The starting design was an 81-residue helical minibinder that lay with its second and third helices against an RTX toxin-activating lysine-acyltransferase from Alphaproteobacteria.

The target sequence, possibly a single domain, was: MTDTNPAPKTVAQMLGEITWLMTQSPIHKQLFIGDLEWFAMPAILVEQFRIFYGPNSPAAVALWAMVSEDTEERLKAGANKLRADEWQGGDRPWLIELIAPFGAQDEILADLSNTVFGGKPFSFHTATPDGQRVVKVYEAAEPSTLN

The binder began as: MSEEEEEVRAALREVLGDDEEKIDEVIGDGIAQFARLEDAREDEPDEEETPAEARRRARRFFRFAAENLGELLDFLRRQFR

Folding the sequences together gives this model.
């Protein structure tokens, strides 16, 4: 048996790693434990999340949804909170949350593009400094062939 | 610009330098995350907000960030070099 074949993690173990990452974020640590029910559990249960590991601990987590056109309209209008049934409601890819307290956001986005979304564009929220919510679309660019 | 915004921006310049476009991007990402925190306390999320409501959220974000400035800067230093 090799050290590359550990037992699968349980839902509770994965939730524990996600909550640990939340404590490393000044904003996410303000959520209540009860918020995990809408914040993280739907993504965990449908396996639409990925935990990225550093040498000694989790380093980041991404949560994504595949939403319906109706749900996408709500998100574009400024909604931030999905009902559990909206996480797999359609074929419109959305990055719902990225918690990366130790950096590497561009590498994580590229990895998600390649391994989760198959190079298809996906959407996520940001905002302007005066508070207006903005939908941003990640589009895979052809990488330079010059390595 | 509020006193809180000025304080937060000055602190971000210590981490990010004088790159105002990057500073605005970091602030925007923070405001978007802050909006999710505020929506956690509501049973019915907003469908659309006015520019005045957006500006009030930005002011609340800057107040939060100024009150937690040390922790915010430590977090950002881990994320950016």
């Amino acid at each position: 048996m090799t050290d590359t074949n550990p037992a699968p993690k349980t839902v509770a173990q994965m939730l524990g790693e996600i909550t640990w990452l939340m404590t490393q974020s000044p904003i996410h640590k303000q959520l209540f434990i009860g918020d995990l029910e809408w914040f993280a559990m739907p993504a965990i249960l449908v396996e639409q999340f990925r935990i990225f590991y550093g040498p000694n601990s989790p380093a980041a987590v991404a949560l994504w949804a595949m939403v319906s056109e109706d749900t996408e309209e709500r998100l574009k209008a400024g909604a931030n909170k999905l009902r559990a049934d909206e996480w797999q409601g359609g074929d419109r890819p959305w990055l719902i949350e990225l918690i990366a307290p130790f950096g590497a956001q561009d590498e994580i986005l590229a990895d998600l593009s390649n391994t989760v979304f198959g190079g298809k564009p996906f959407s996520f929220h940001t905002a302007t400094p005066d508070g207006q919510r903005v939908v941003k679309v990640y589009e895979a660019a052809e990488p330079s062939t010059l390595n | 610009m509020s006193e809180e915004e000025e304080e937060v921006r000055a602190a971000l310049r210590e981490v990010l330098g004088d790159d105002e476009e990057k500073i605005d991007e970091v602030i925007g990402d923070g405001i978007a995350q802050f909006a999710r925190l505020e929506d956690a306390r509501e049973d019915e999320p907003d469908e659309e907000e006015t520019p005045a409501e957006a500006r009030r959220r930005a002011r609340r974000f800057f107040r939060f960030a100024a009150e937690n400035l040390g922790e915010l800067l430590d977090f950002l230093r881990r994320q950016f070099r």

Binder helix 2 ran from target T126, A127 and P129 across to target N80 and W38, while helix 3 covered target P26, I27 and the loop around P101. None of these binders was made or assayed, so every structure and outcome is a prediction. Each trial mutated the best design so far, the incumbent.

Trial 1 combined D39->Q, R57->G and R78->L, and predicted binding was greatly reduced. Glutamine still hydrogen-bonded to target N80 but lost the salt bridge to R133, and leucine gave up a hydrogen bond to the backbone of target Q24. Removing binder R57 from beside the like-charged R133 evidently did not compensate.

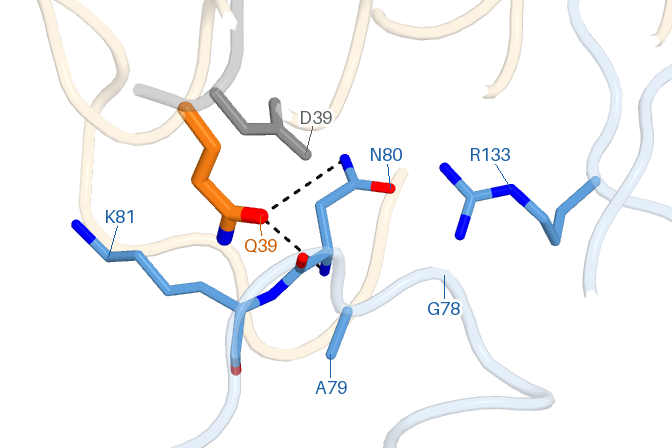
D39->Q near target N80 and R133, with the old side chain gray, the new one orange and target residues blue. The close-ups each come from a single predicted structure, whose polar contacts are dashed; the text follows the consensus of the predictions, so the two can differ.

Trial 2, E42->N, left predicted binding essentially unchanged. The glutamate had only grazed target K81, and asparagine made no lasting contact, so the starting design stayed.

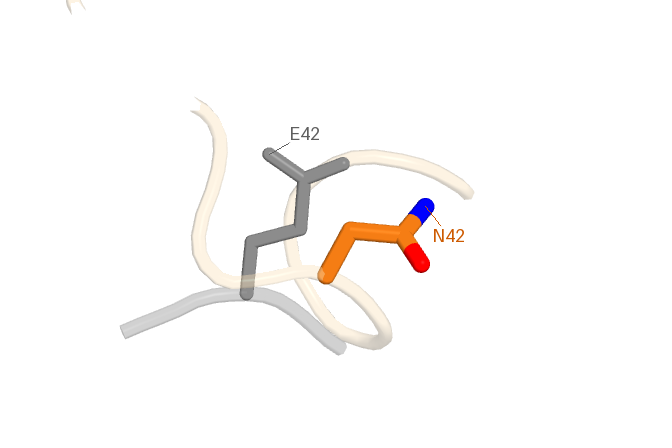
E42->N, with no target residue near enough to draw.

Trial 3, G28->R, brought a large predicted loss. Glycine had formed a backbone-to-backbone hydrogen bond with target A127. Arginine lay against A127 through P129 instead, and binder D24, E25 and D29 lost contacts, suggesting that a long side chain prevented the helix's close approach.

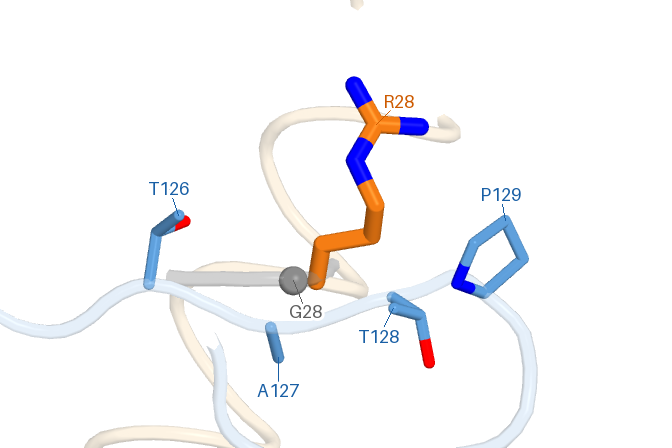
G28->R beside target T126 through P129.

Trial 4 made V8->I, E48->P and F62->D, giving a much poorer predicted binder. None of these positions had much target contact, yet salt bridges to target K136 and R133 disappeared. Proline or the new charge may have disturbed the binder's own shape.

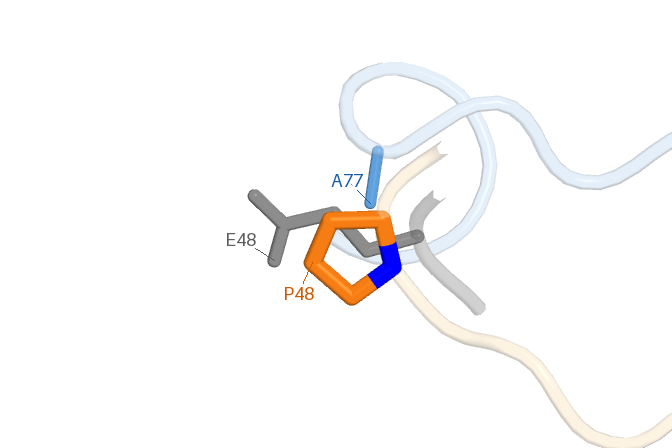
E48->P near target A77.

In trial 5, I31->A reduced predicted binding. Isoleucine had reached from helix 2 to target A127, P129 and G131, whereas alanine scarcely met A127. The branched side chain apparently filled space that a methyl group could not.

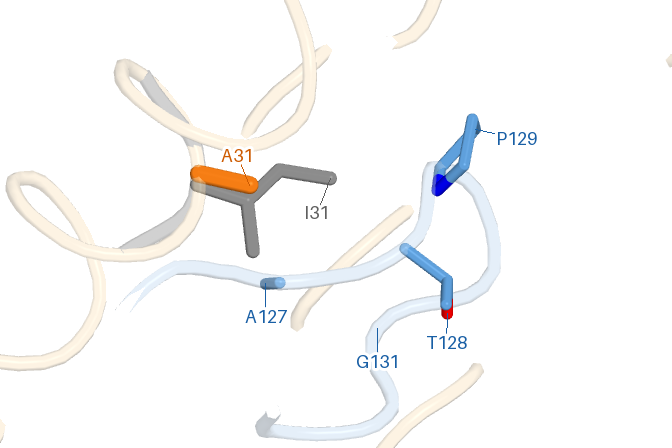
I31->A facing target A127, P129 and G131.

In trial 6, G30->L improved predicted binding. Glycine had hardly reached target I27, but leucine rested against it, probably burying nonpolar surface and perhaps steadying helix 2. Although binder E49 lost its salt bridge to target R133, this design became the incumbent.

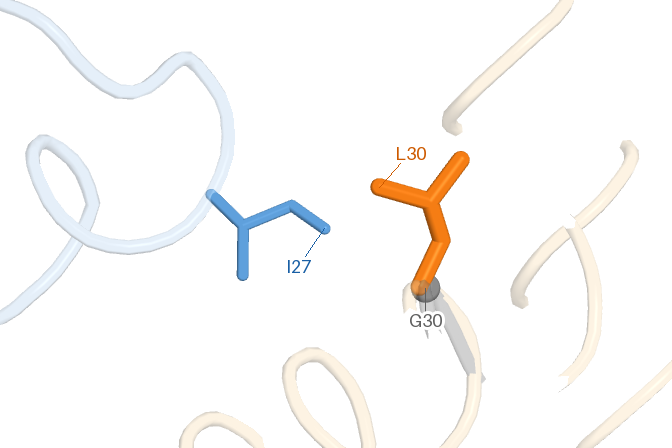
G30->L beside target I27.

Trial 7, E49->N, had a neutral predicted effect and was not kept. This loop position went from a glancing contact to hydrogen bonds with target Q132 and R133, while contacts along helix 2 were both gained and lost. Extra hydrogen bonds did not guarantee progress.

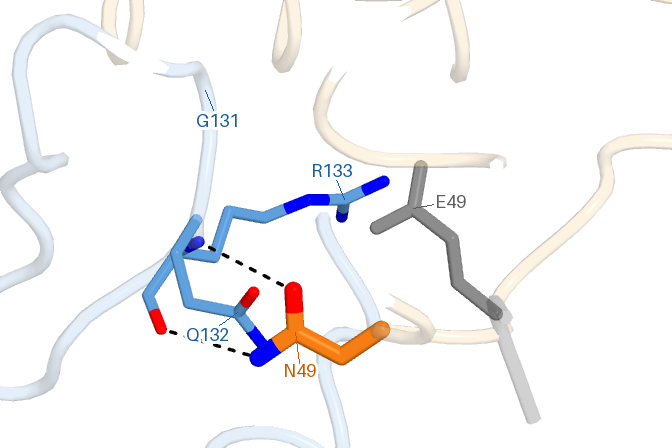
E49->N with target G131, Q132 and R133.

Trial 8 joined L30->G, E44->L and F80->Y, for a large predicted loss. Returning to glycine surrendered the packing against target I27. Binder position 44 had no stable contact either way and position 80 only skimmed target Q105, so the contacts did not fully explain the size of the drop.

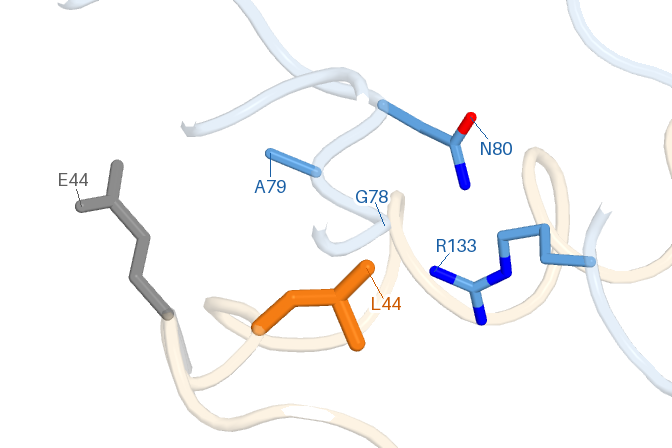
E44->L near target G78, A79, N80 and R133.

Trial 9 tried L30->G, E71->D and F80->Y, and the predicted effect was negative. Aspartate preserved both the contact with target P26 and the salt bridge to K29, leaving the missing leucine against target I27 as the likeliest cause.

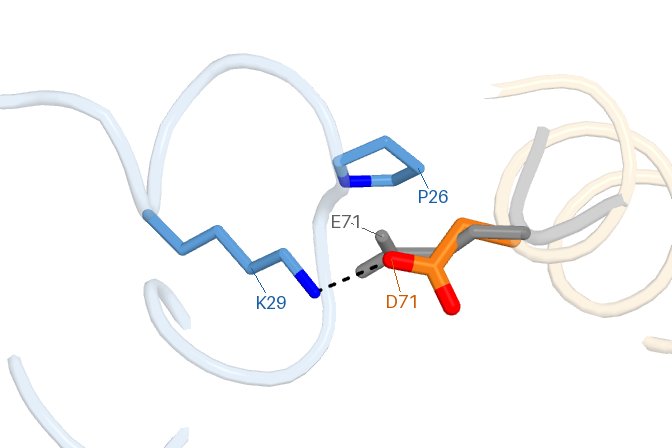
E71->D with target P26 and K29.

After trial 10, E42->F, predicted binding was about the same, and the incumbent stood. A faint contact with target K81 disappeared, and the ring, like asparagine earlier, found no steady partner.

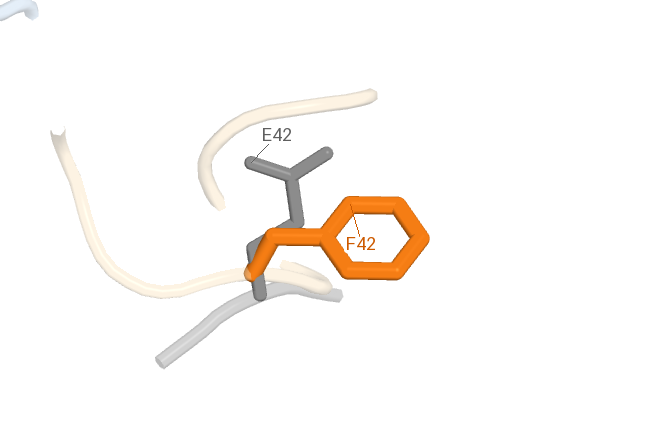
E42->F, with no target residue within drawing distance.

Trial 11 introduced E5->R, A35->S and E38->M, producing a better predicted binder. Methionine on helix 2 settled against target Q30, where glutamate had made no stable contact; the arginine and serine had no steady target partners. The binder also shifted, bringing its F34 onto target I27, so no single mutation could take the credit. All three were carried forward.

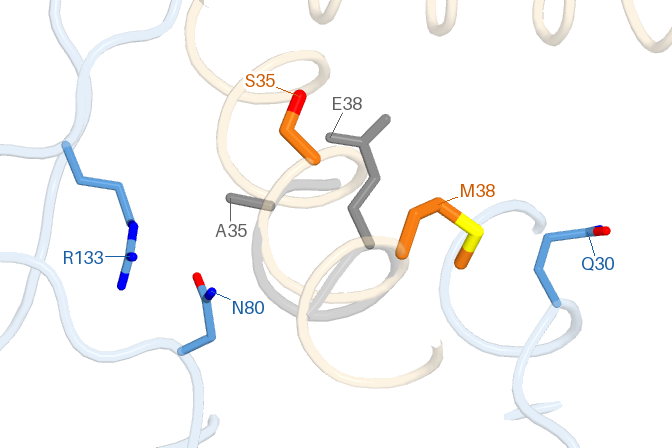
A35->S and E38->M with target Q30, N80 and R133.

With A40->Y, E49->G and E71->F, the trial 12 design was far less likely to bind, by the model. Tyrosine gained a hydrogen bond to target D35 but lost alanine's packing against N80 and K81, and phenylalanine could not keep the salt bridge to target K29. Binder position 49 stayed marginal, so crowding and the lost charge pair were plausible causes.

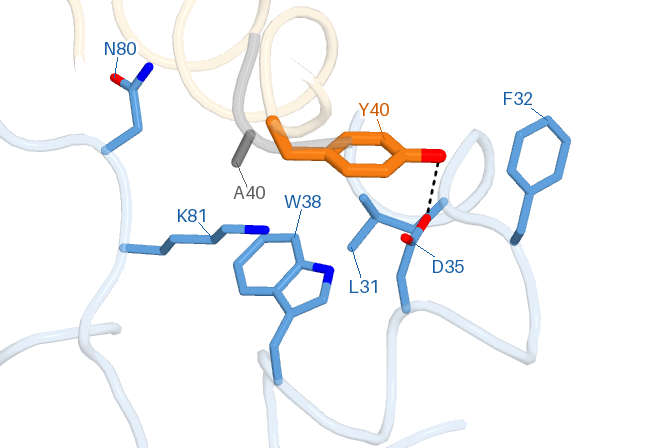
A40->Y among target D35, W38, N80 and K81.

Trial 13, F34->E, D46->G and R78->E, gave a predicted loss. Binder position 34 still met target I27, but now set a charge against a nonpolar side chain. Glycine dropped the salt bridge to target R74 and the hydrogen bond to N80, while binder E78 lost the bond to target Q24.

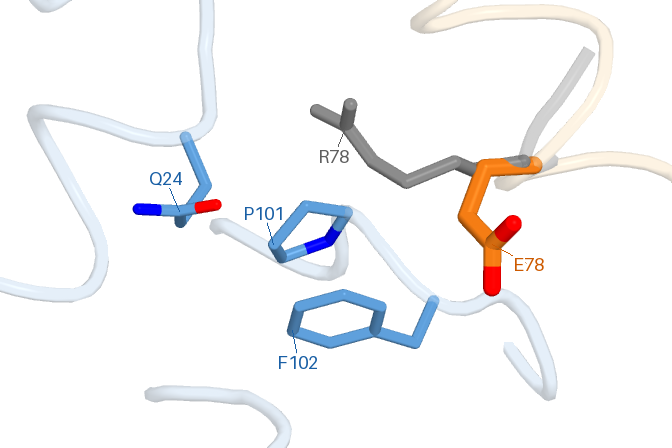
R78->E near target Q24, P101 and F102.

Trial 14 made G28->Q, M38->E and E49->Y, and predicted binding was sharply reduced. Glutamine put bulk against target A127 and P129, as arginine had, and glutamate gave up methionine's contact with target Q30. Either may have outweighed tyrosine's new contacts with target G131 and R133.

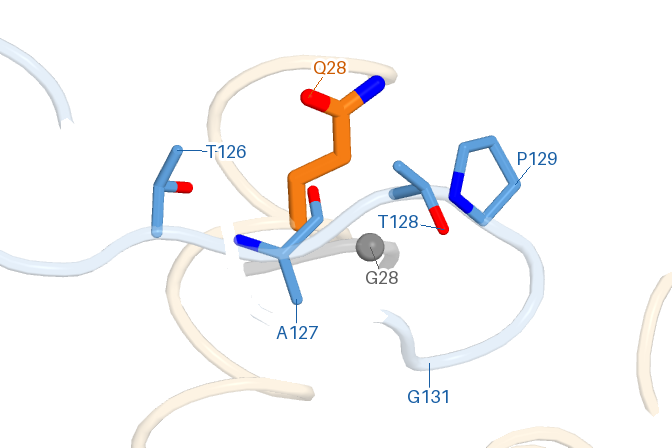
G28->Q beside target A127, P129 and G131.

For trial 15, A32->S, D39->E and E71->Q, the predicted effect was strongly negative. Serine loosened the packing against target G131, and binder position 39 remained at the fringe of target N80. Glutamine replaced the salt bridge to target K29 with a hydrogen bond, again hinting that the charge mattered.

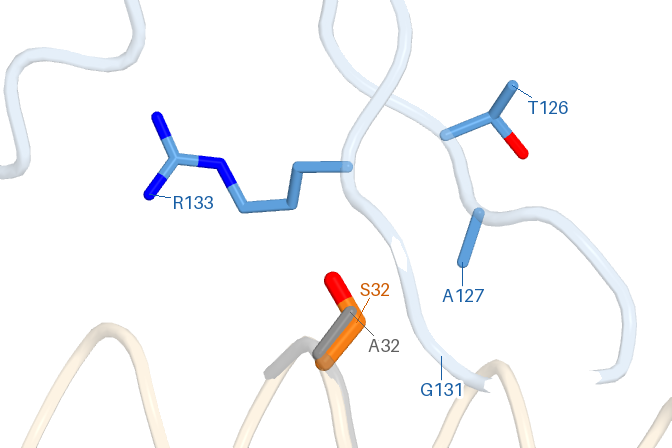
A32->S near target T126, A127, G131 and R133.

Trial 16, D43->Q, caused a large predicted loss. The loop aspartate had formed a salt bridge with target K81, whereas neutral glutamine held nothing. Binder R41 and D46 also lost contacts, suggesting that this charge pair anchored the surrounding segment.

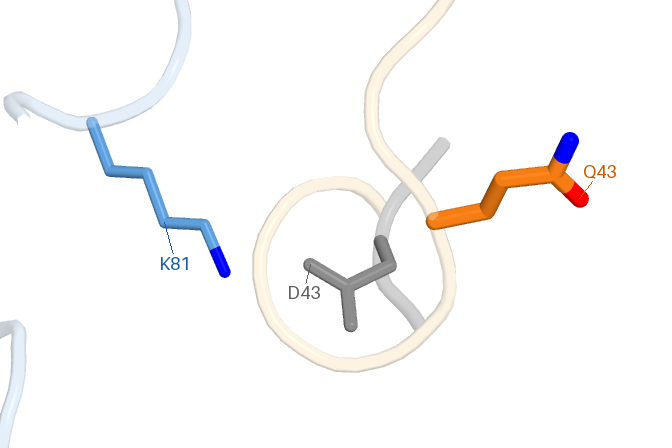
D43->Q with target K81.

Trial 17 brought F34->Y, E44->R and E53->T, and a predicted gain. Tyrosine kept the contact with target I27, binder R44 formed a backbone hydrogen bond with target N80, and threonine stayed off the interface. Farther away, binder R5 engaged target P129 and D130. The contributions could not be separated, and all three mutations entered the incumbent.

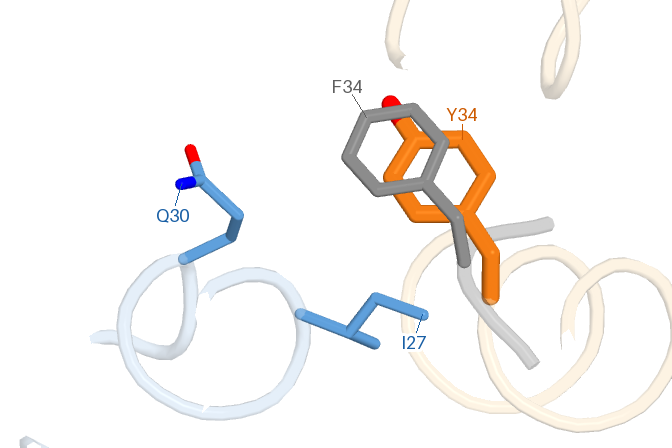
F34->Y beside target I27 and Q30.

Trial 18, L30->D, Q33->I and Q79->F, yielded a poorer predicted binder. Aspartate placed a charge against nonpolar target I27, and isoleucine drew back from target I27 and H28. Phenylalanine reached target F102 and Q105 but could not reproduce glutamine's hydrogen bond to the backbone of target A100.

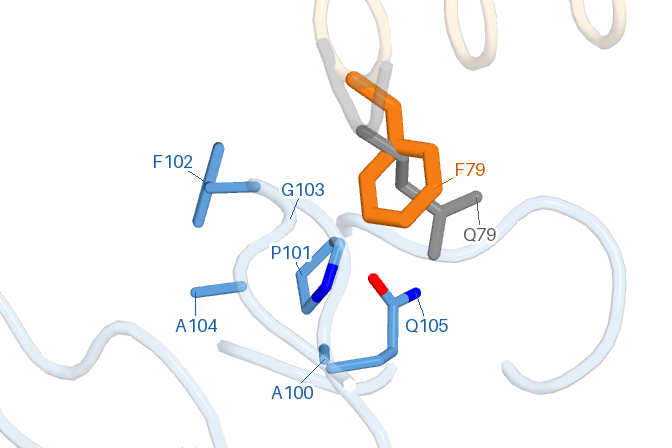
Q79->F along target A100 through Q105.

Trial 19 combined R44->Y, R78->W and Q79->W, and predicted binding was reduced. The tryptophans lay against target F102, G103 and Q105, but hydrogen bonds to target N80, Q24 and A100 were gone. Aromatic bulk seemed a poor substitute for those polar links.

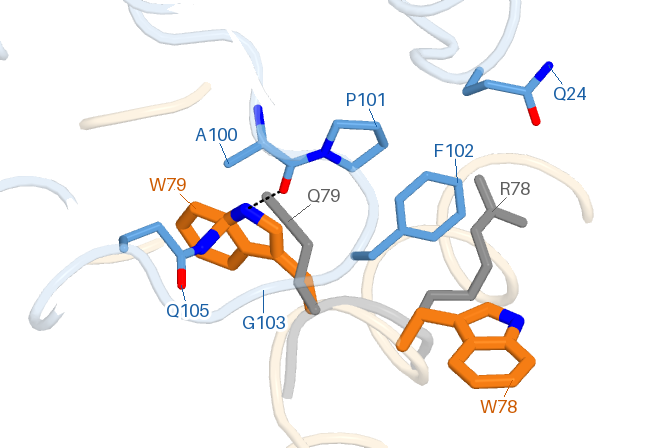
R78->W and Q79->W with target Q24, A100, F102 and Q105.

The best design overall came from trial 17, carrying E5->R, G30->L, F34->Y, A35->S, E38->M, E44->R and E53->T. It was a far better predicted binder than the start, with a confidently modelled interface.

Its sequence was: MSEEREEVRAALREVLGDDEEKIDEVIGDLIAQYSRLMDAREDRPDEEETPATARRRARRFFRFAAENLGELLDFLRRQFR

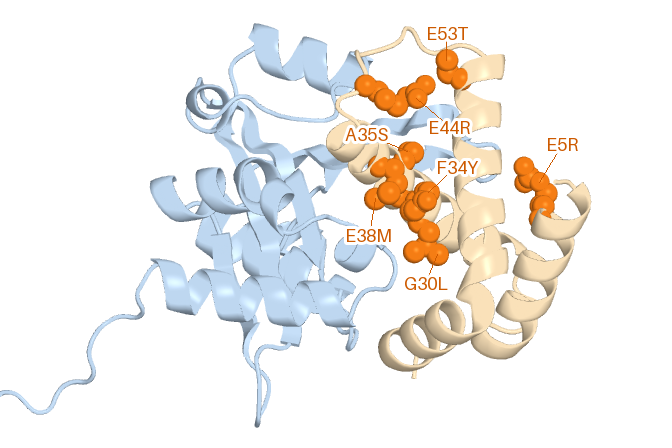
The final complex, with the target pale blue, the binder pale orange and side chains that differ from the start as orange spheres.

Taken together, the predictions favored nonpolar packing along binder helix 2, with polar anchors around it. Single mutations gave the clearest evidence: leucine at binder position 30 against target I27, isoleucine at 31 against target A127 and P129, glycine at 28 where the backbones met, and aspartate at 43 opposite target K81.

Grouped mutations gave more tentative support for an aromatic ring at binder position 34, methionine at 38, alanines at 32 and 40, and an acid at 71 facing target K29. They also favored keeping binder R44, R78 and Q79, which hydrogen-bonded to target N80, Q24 and A100. Binder position 42 tolerated both replacements tried, and added hydrogen bonds at 49 brought no predicted gain. What the predictions disfavored was bulk where the helix approached closely, charge against target I27, and trading an established salt bridge or backbone hydrogen bond for a large hydrophobic side chain.